Researcher: This site on prefoldin subunit 6 from Pentapetalae mixes oily patches on helices and strands with charged side chains. How does a binder cover the former without stranding the latter?

The target sequence is: MISASFKRNELVLKELDLLREDANVYKLIGPVLVKQDLAEANANVRKRIEYISAELKRLDATVQDLEEKQNSKRDTILKLQQRIQSVQAGKGKA

The starting design, a 94-residue minibinder, is: SRRSRRRFARRLPRRLARRLARAFAGSPRLLRSYPYFKLQLEDYIDELAESGELSEEEIEEEAERIVDLFLKVAKAADSEEEKADAKKRGKKNQ

This is the structural model for those sequences.
């Protein structure tokens, strides 16, 4: 989803770069169309790409952190299970 | 995340997307600006959907109104550019 949004914005930037400097582009502000300078449109799309790229990087870091926490919890559970088995094994011998 | 899934699912209705694609394909001057307009319209549709204020039908009606407005403005702008280019060439040939 976010990767698809990145590709969409990258395509838009490529197409804007091919326009003539005097080309008419339009900004949509809610339901209203306003004529927009090509330079401003380019800058807006570049900002969106930067934001999306930063968000992708943040999400990757979050996933990695969650995986580390999951592995740590798994290790703790295994240690507790081993302690329970030791206690139960001694009890069963009784 | 499911949030990303929902935003992706709120794309432009196929009927409106075909209308836009057809109009832009017939206009070399506007063809390269189509992705920029489409991106902005789809962002606006997502905003309307997330607000919860409008039904799916009302959102589609709003999108159609904006598409109609854009096509009208774009055709007028394209015609003016053709006239300007013709004047330039005629003057140089004199």
């Amino acid at each position: 989803m976010i990767s698809a949004s990145f590709k969409r914005n990258e395509l838009v930037l490529k197409e804007l770069d091919l326009l003539r400097e005097d080309a008419n582009v339009y900004k949509l502000i809610g339901p209203v169309l306003v004529k927009q300078d090509l330079a401003e449109a380019n800058a807006n799309v570049r900002k969106r790409i930067e934001y999306i790229s930063a968000e992708l990087k943040r999400l990757d870091a979050t996933v990695q952190d969650l995986e580390e926490k999951q592995n740590s919890k798994r290790d703790t559970i295994l240690k507790l299970q081993q302690r329970i088995q030791s206690v139960q094994a001694g009890k069963g011998k009784a | 995340s499911r949030r990303s899934r929902r935003r992706f699912a709120r794309r432009l209705p196929r009927r409106l997307a075909r209308r836009l694609a057809r109009a832009f394909a017939g206009s070399p001057r506007l063809l390269r600006s189509y992705p920029y307009f489409k991106l902005q319209l789809e962002d606006y549709i997502d905003e309307l959907a997330e607000s919860g204020e409008l039904s799916e039908e009302e959102i589609e009606e709003e999108a159609e109104r904006i598409v109609d407005l854009f096509l009208k403005v774009a055709k007028a702008a394209d015609s003016e550019e053709e006239k300007a280019d013709a004047k330039k060439r005629g003057k140089k040939n004199q």

Modeller: Its second helix lies across the target's helices and strands, while its third helps cover the strand region. Every structure and binding effect here is a prediction from modelled interfaces, not a measurement.

Researcher: What do D43N, Y44M and L69K together do to affinity?

Modeller: They sharply reduce predicted affinity, and no reliable binding arrangement emerges. Binder D43 originally forms a salt bridge with target R48, Y44 covers target G30 and P31, and L69 meets target L33. Removing a charge pair and an aromatic cover while putting lysine beside leucine could each hurt.

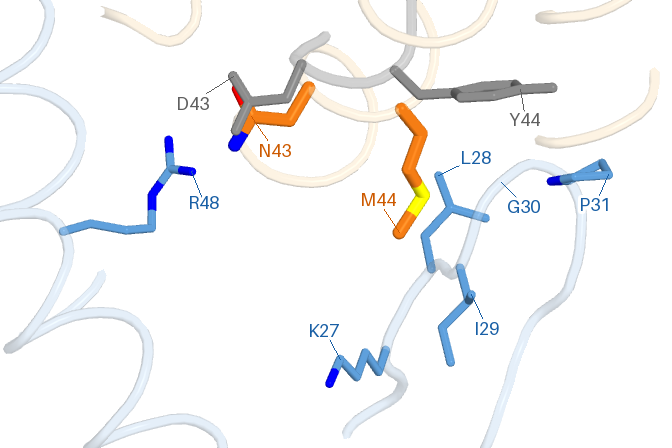
Y44M and D43N overlaid on the earlier pose near target G30, P31 and R48, with old side chains gray, new ones orange and target residues blue. Only one of the repeated predictions is pictured each time, with dashes for its possible hydrogen bonds; only those that persist from model to model count as bonds in the text.

Researcher: Imagine the starting design with Y36P, L41D and F70L. How does it compare?

Modeller: Predicted affinity is far lower, with no dependable pose. Binder Y36 sits among target V12, L16, A41 and V45 and hydrogen-bonds to target Q36. Proline cannot fill that space and tends to disrupt helices. The other substitutions put a charge beside target L28 and shrink the cover on target L33.

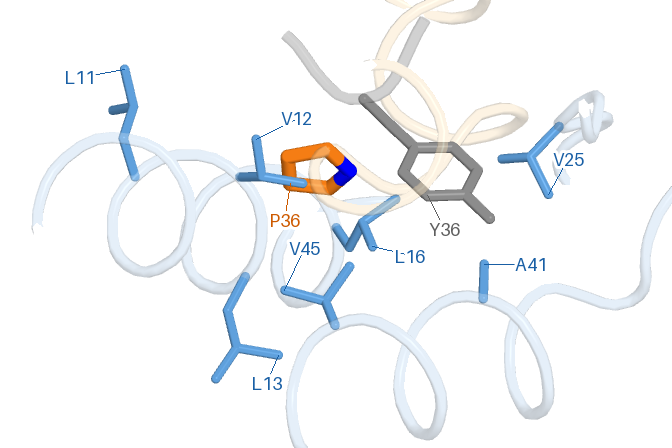
Y36P overlaid on the earlier pose near target V12, L16, A41 and V45.

Researcher: Good or bad for binding: L41I, I66M and A77I?

Modeller: Bad, as predicted. Binder I41 only grazes target L28, which leucine covered, while M66 keeps the contacts with target L28 and P31, and I77 settles against target Y26. Other nonpolar contacts appear, but binder Y44 loses target P31. With gains and losses mixed, the contacts give no clear explanation.

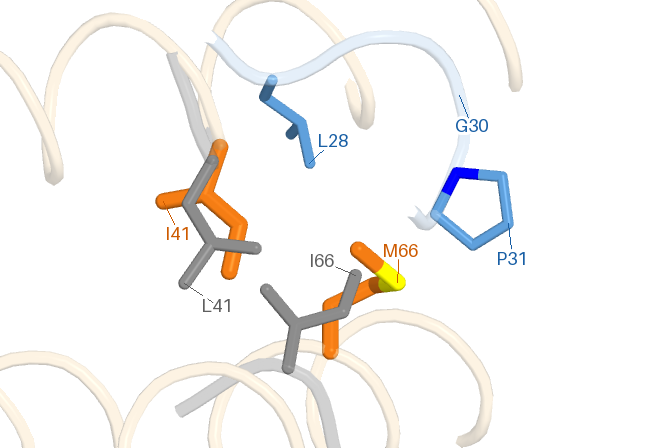
I66M and L41I beside target L28, G30 and P31.

Researcher: Does a variant with L39F and D43A bind more or less avidly?

Modeller: Much less avidly, by prediction, and its placement is uncertain. Binder L39 fits against target N9, V12 and R48, where phenylalanine may be too bulky. Alanine at 43 also gives up the salt bridge to that same arginine.

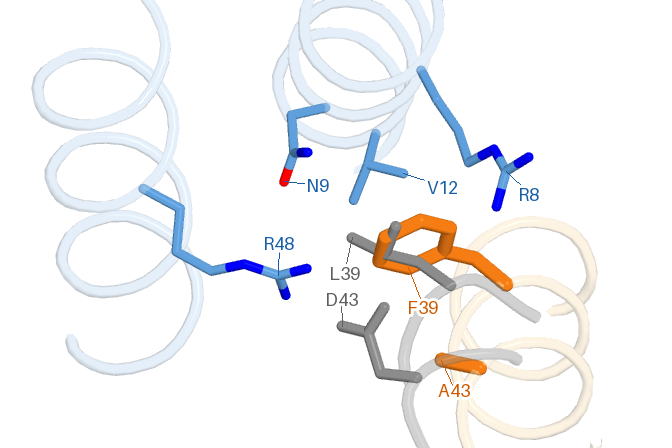
L39F and D43A near target N9, V12 and R48.

Researcher: Is binding preserved, improved or reduced following S33D, Y36E and Q40F?

Modeller: Greatly reduced in the prediction, without a trustworthy pose. Binder S33 merely brushes target V25, but glutamate at 36 would bring charge into a largely nonpolar pocket. Binder Q40 hydrogen-bonds to the backbone of target Y26 and L28, which a phenylalanine side chain cannot do.

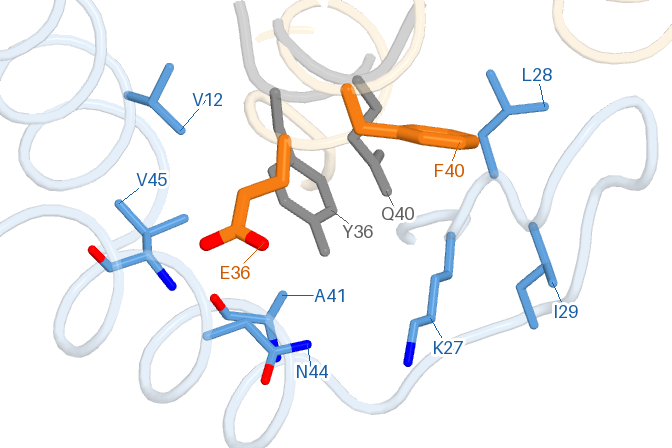
Y36E and Q40F overlaid on the earlier pose near target V12, K27, L28 and V45.

Researcher: What do R7Q and L69F do to affinity?

Modeller: They leave predicted affinity about the same, so the starting design stays. Binder position 7, in a loop, has no lasting target contact either way. Phenylalanine at 69 rests on target L33 as leucine does, suggesting room for either nonpolar shape.

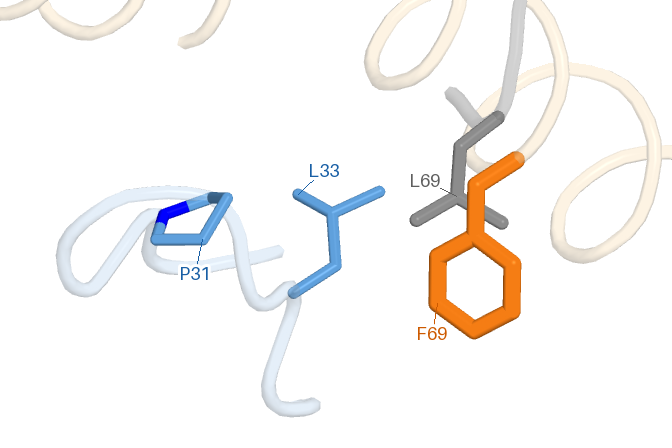
L69F beside target P31 and L33.

Researcher: Suppose the only differences are K38H, E42A and E81Q. How does that compare?

Modeller: Predicted affinity is comparable, and nothing is carried forward. Binder 38 loses a glancing contact with target R8, and binder 42 loses its salt bridge to that residue. Binder 81 shifts from skimming target D22 and N24 to skimming R20. The bridge appears dispensable, perhaps because water competes for it.

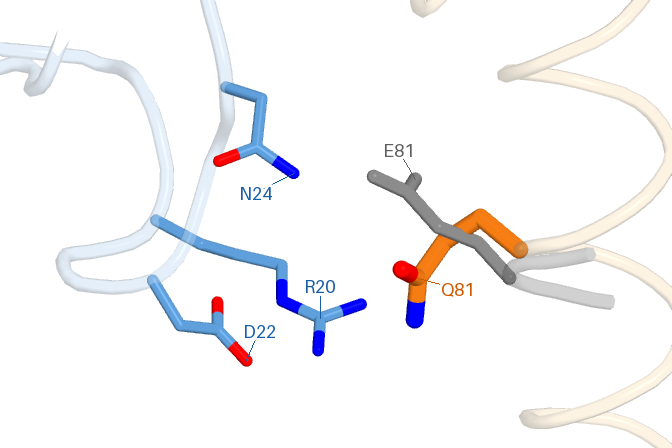
E81Q near target R20, D22 and N24.

Researcher: Are Y36L and L39A good or bad for binding?

Modeller: Very bad in the prediction, which finds no convincing pose. Both binder residues normally touch target V12. The replacements remain nonpolar but are smaller, probably leaving space unfilled, and leucine cannot hydrogen-bond to target Q36.

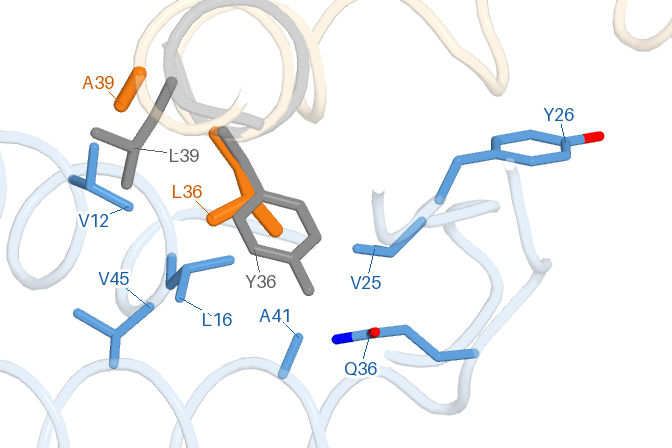
Y36L and L39A near target V12, L16, Q36 and V45.

Researcher: Does the Y44E, L69K and E81D variant bind more or less avidly?

Modeller: Far less avidly, as modelled, with its position unresolved. Binder 81 is peripheral, but 44 and 69 would now present charges to target G30, P31 and L33. That surface offers little to repay stripping water from them.

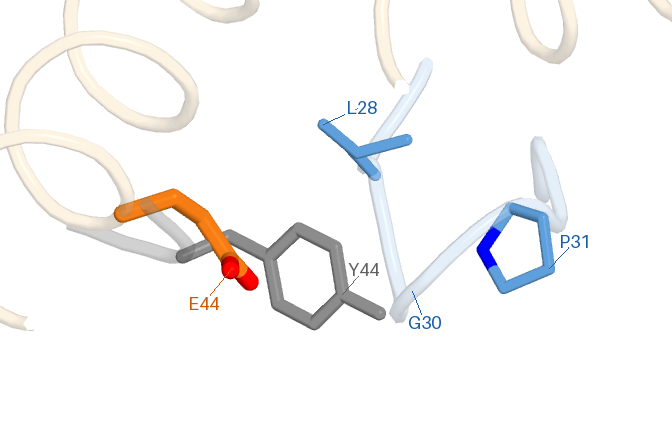
Y44E beside target L28, G30 and P31.

Researcher: Do S33T, Y34A and E81Q preserve, improve or reduce binding?

Modeller: They improve predicted binding, making this the best design so far. Where serine only brushed target V25, binder T33 lies against target L19, plausibly helped by its extra methyl group. Binder Q81 hydrogen-bonds to target D22, which glutamate would tend to repel. Position 34 has no persistent contact before or after, and binder L39 loses target R48. E81Q also appeared in a neutral trial, so it may not suffice alone.

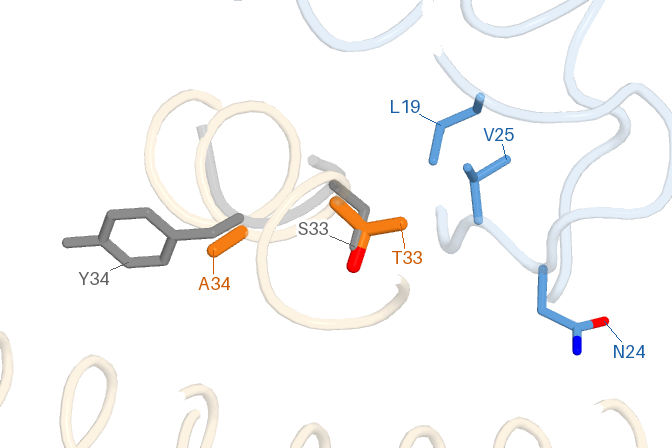
S33T and Y34A near target L19, N24 and V25.

Researcher: From that design, what do L39D, Y44L and I66R do to affinity?

Modeller: Predicted affinity falls steeply, and no pose is well supported. Binder L39 was touching target R8, N9 and V12, while Y44 and I66 shared target L28 and P31. Two nonpolar side chains become charged and a broad ring disappears, probably spoiling both patches.

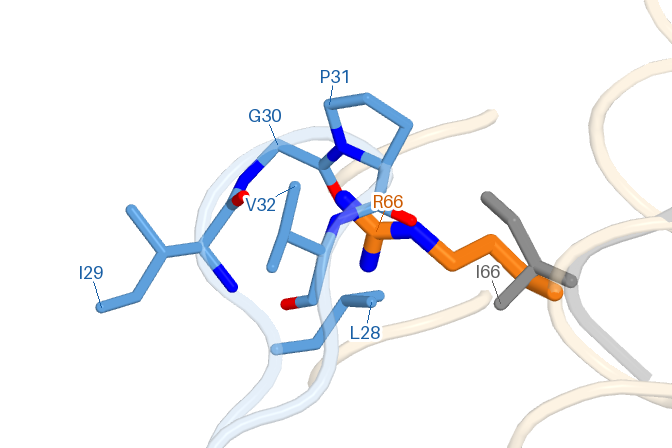
I66R overlaid on the earlier pose near target L28, G30 and P31.

Researcher: Imagine instead P35M and L41I. How does affinity compare?

Modeller: It is predicted to be higher, and both are carried forward. Binder M35 keeps proline's contacts with target V12 and E15 and also reaches L11. Methionine is longer and suits a helix better, which may help. Binder I41 maintains contact with target L28. Nearby, binder R29 gains target L19 as T33 loses it, and binder R32 gains target E15. Neither substitution is isolated.

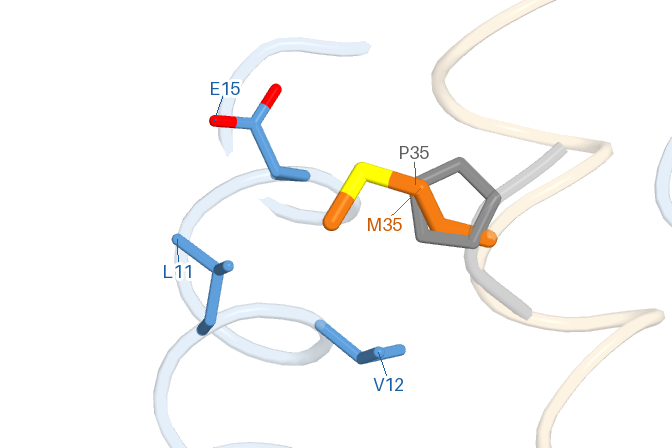
P35M beside target L11, V12 and E15.

Researcher: Good or bad: R10G with R32M?

Modeller: Very bad for predicted binding. Binder R32 lays its long chain along target E15, L18 and L19 and forms a salt bridge with E15. Methionine loses the bridge and the L18 contact, and binder Y36 loses target L16. Binder 10 touches the target only lightly either way, though glycine could loosen its loop.

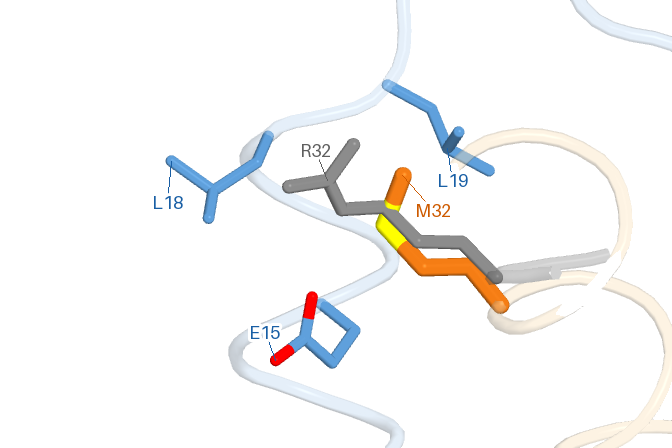
R32M beside target E15, L18 and L19.

Researcher: With R32H and A74L, is binding more or less avid?

Modeller: Much less avid, by prediction. Binder H32 still touches all of arginine's partners, but a hydrogen bond to target E15 replaces the salt bridge. Position 74 loses its faint contact with target Y26, and binder R29 and F70 lose target L19 and Y26 respectively. Both replacements of R32 point toward a need for positive charge, though neither comes alone.

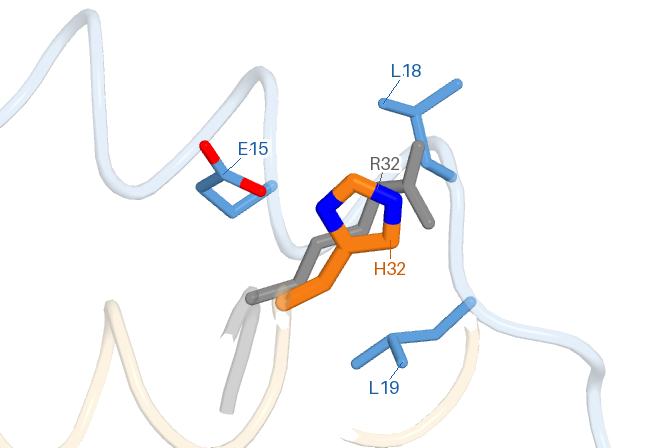
R32H beside target E15, L18 and L19.

Researcher: Is binding preserved, improved or reduced after T33I, I41L and E42A?

Modeller: Improved, as predicted, giving a new best design so far. Binder I33 nestles against target L19, V25 and Y26, where threonine was making only light contacts, so a larger nonpolar side chain seems to suit this patch. The restored L41 stays on target L28, and A42 gives up the bridge to target R8. The binder's loop also engages: R7 meets target Y51, while F8 meets target R48 and hydrogen-bonds through its backbone to target S5. The credit cannot be divided.

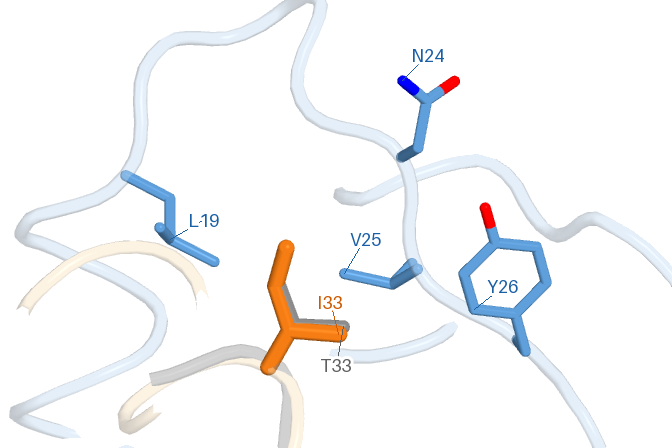
T33I among target L19, N24, V25 and Y26.

Researcher: What do R11F and Q81K then do to affinity?

Modeller: They reduce predicted affinity, even though binder K81 forms a salt bridge with target D22, which glutamine was only skimming. Binder R11 was resting against target R8 despite their like charges, and phenylalanine makes no lasting contact. The new contacts of binder R7 and F8 vanish too, so a disturbed loop may outweigh the bridge.

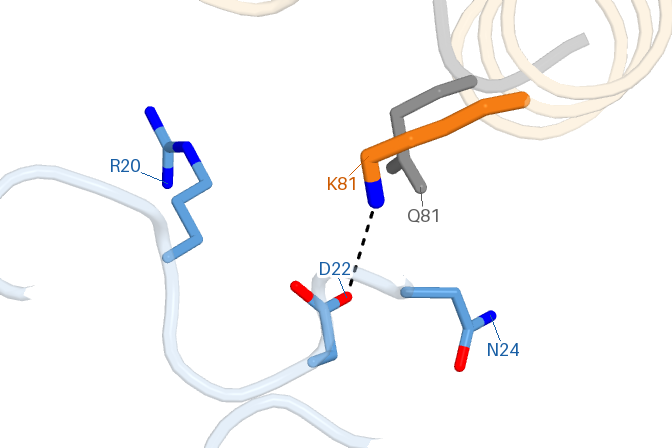
Q81K near target R20, D22 and N24.

Researcher: Imagine the best design so far with A9G, Y36F and F37Y. How does it compare?

Modeller: Predicted affinity is far lower, with no credible pose. Phenylalanine at binder 36 keeps the ring but lacks the hydroxyl that bonds to target Q36 and N44. Tyrosine at 37 adds a hydroxyl beside nonpolar target L33. Glycine may loosen the loop where binder A9's backbone bonds to target R8. Any of these could matter.

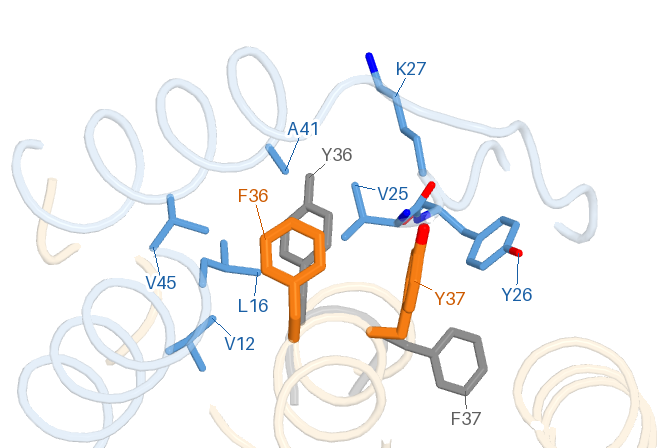
Y36F and F37Y overlaid on the earlier pose near target V12, L16, V25 and V45.

Researcher: Which design is best overall?

Modeller: The one from the T33I trial, carrying S33I, Y34A, P35M, E42A and E81Q relative to the start. Its predicted binding is far better, and its interface is modelled with confidence.

Its sequence is: SRRSRRRFARRLPRRLARRLARAFAGSPRLLRIAMYFKLQLADYIDELAESGELSEEEIEEEAERIVDLFLKVAKAADSEQEKADAKKRGKKNQ

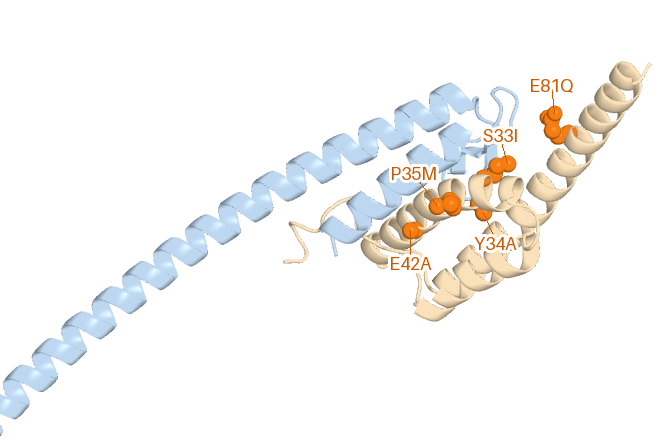
The final complex, with the target pale blue, the binder pale orange and side chains that differ from the start as orange spheres.

Researcher: What does this target want from a binder?

Modeller: The predictions favor broad nonpolar coverage with a few well-placed polar groups, although grouped substitutions leave individual roles inferred. Binder Y36 supplies a ring for the pocket around target V12, L16 and V45, plus a hydroxyl for target Q36 and N44. Binder Q40 bonds to the strand backbone, R32 pairs with target E15, and D43 with target R48.

Around these, they favor isoleucine at binder 33, methionine at 35 and leucine at 39. Binder F37, L41, Y44, I66, L69 and F70 cover the patch formed by target L28, P31 and L33. The loop at binder 7 to 11 seems worth preserving, whereas the charge at 42 appears optional. The predictions disfavor putting charges on the nonpolar patches, shrinking the central side chains, and giving up the polar partnerships at binder 32, 36, 40 and 43.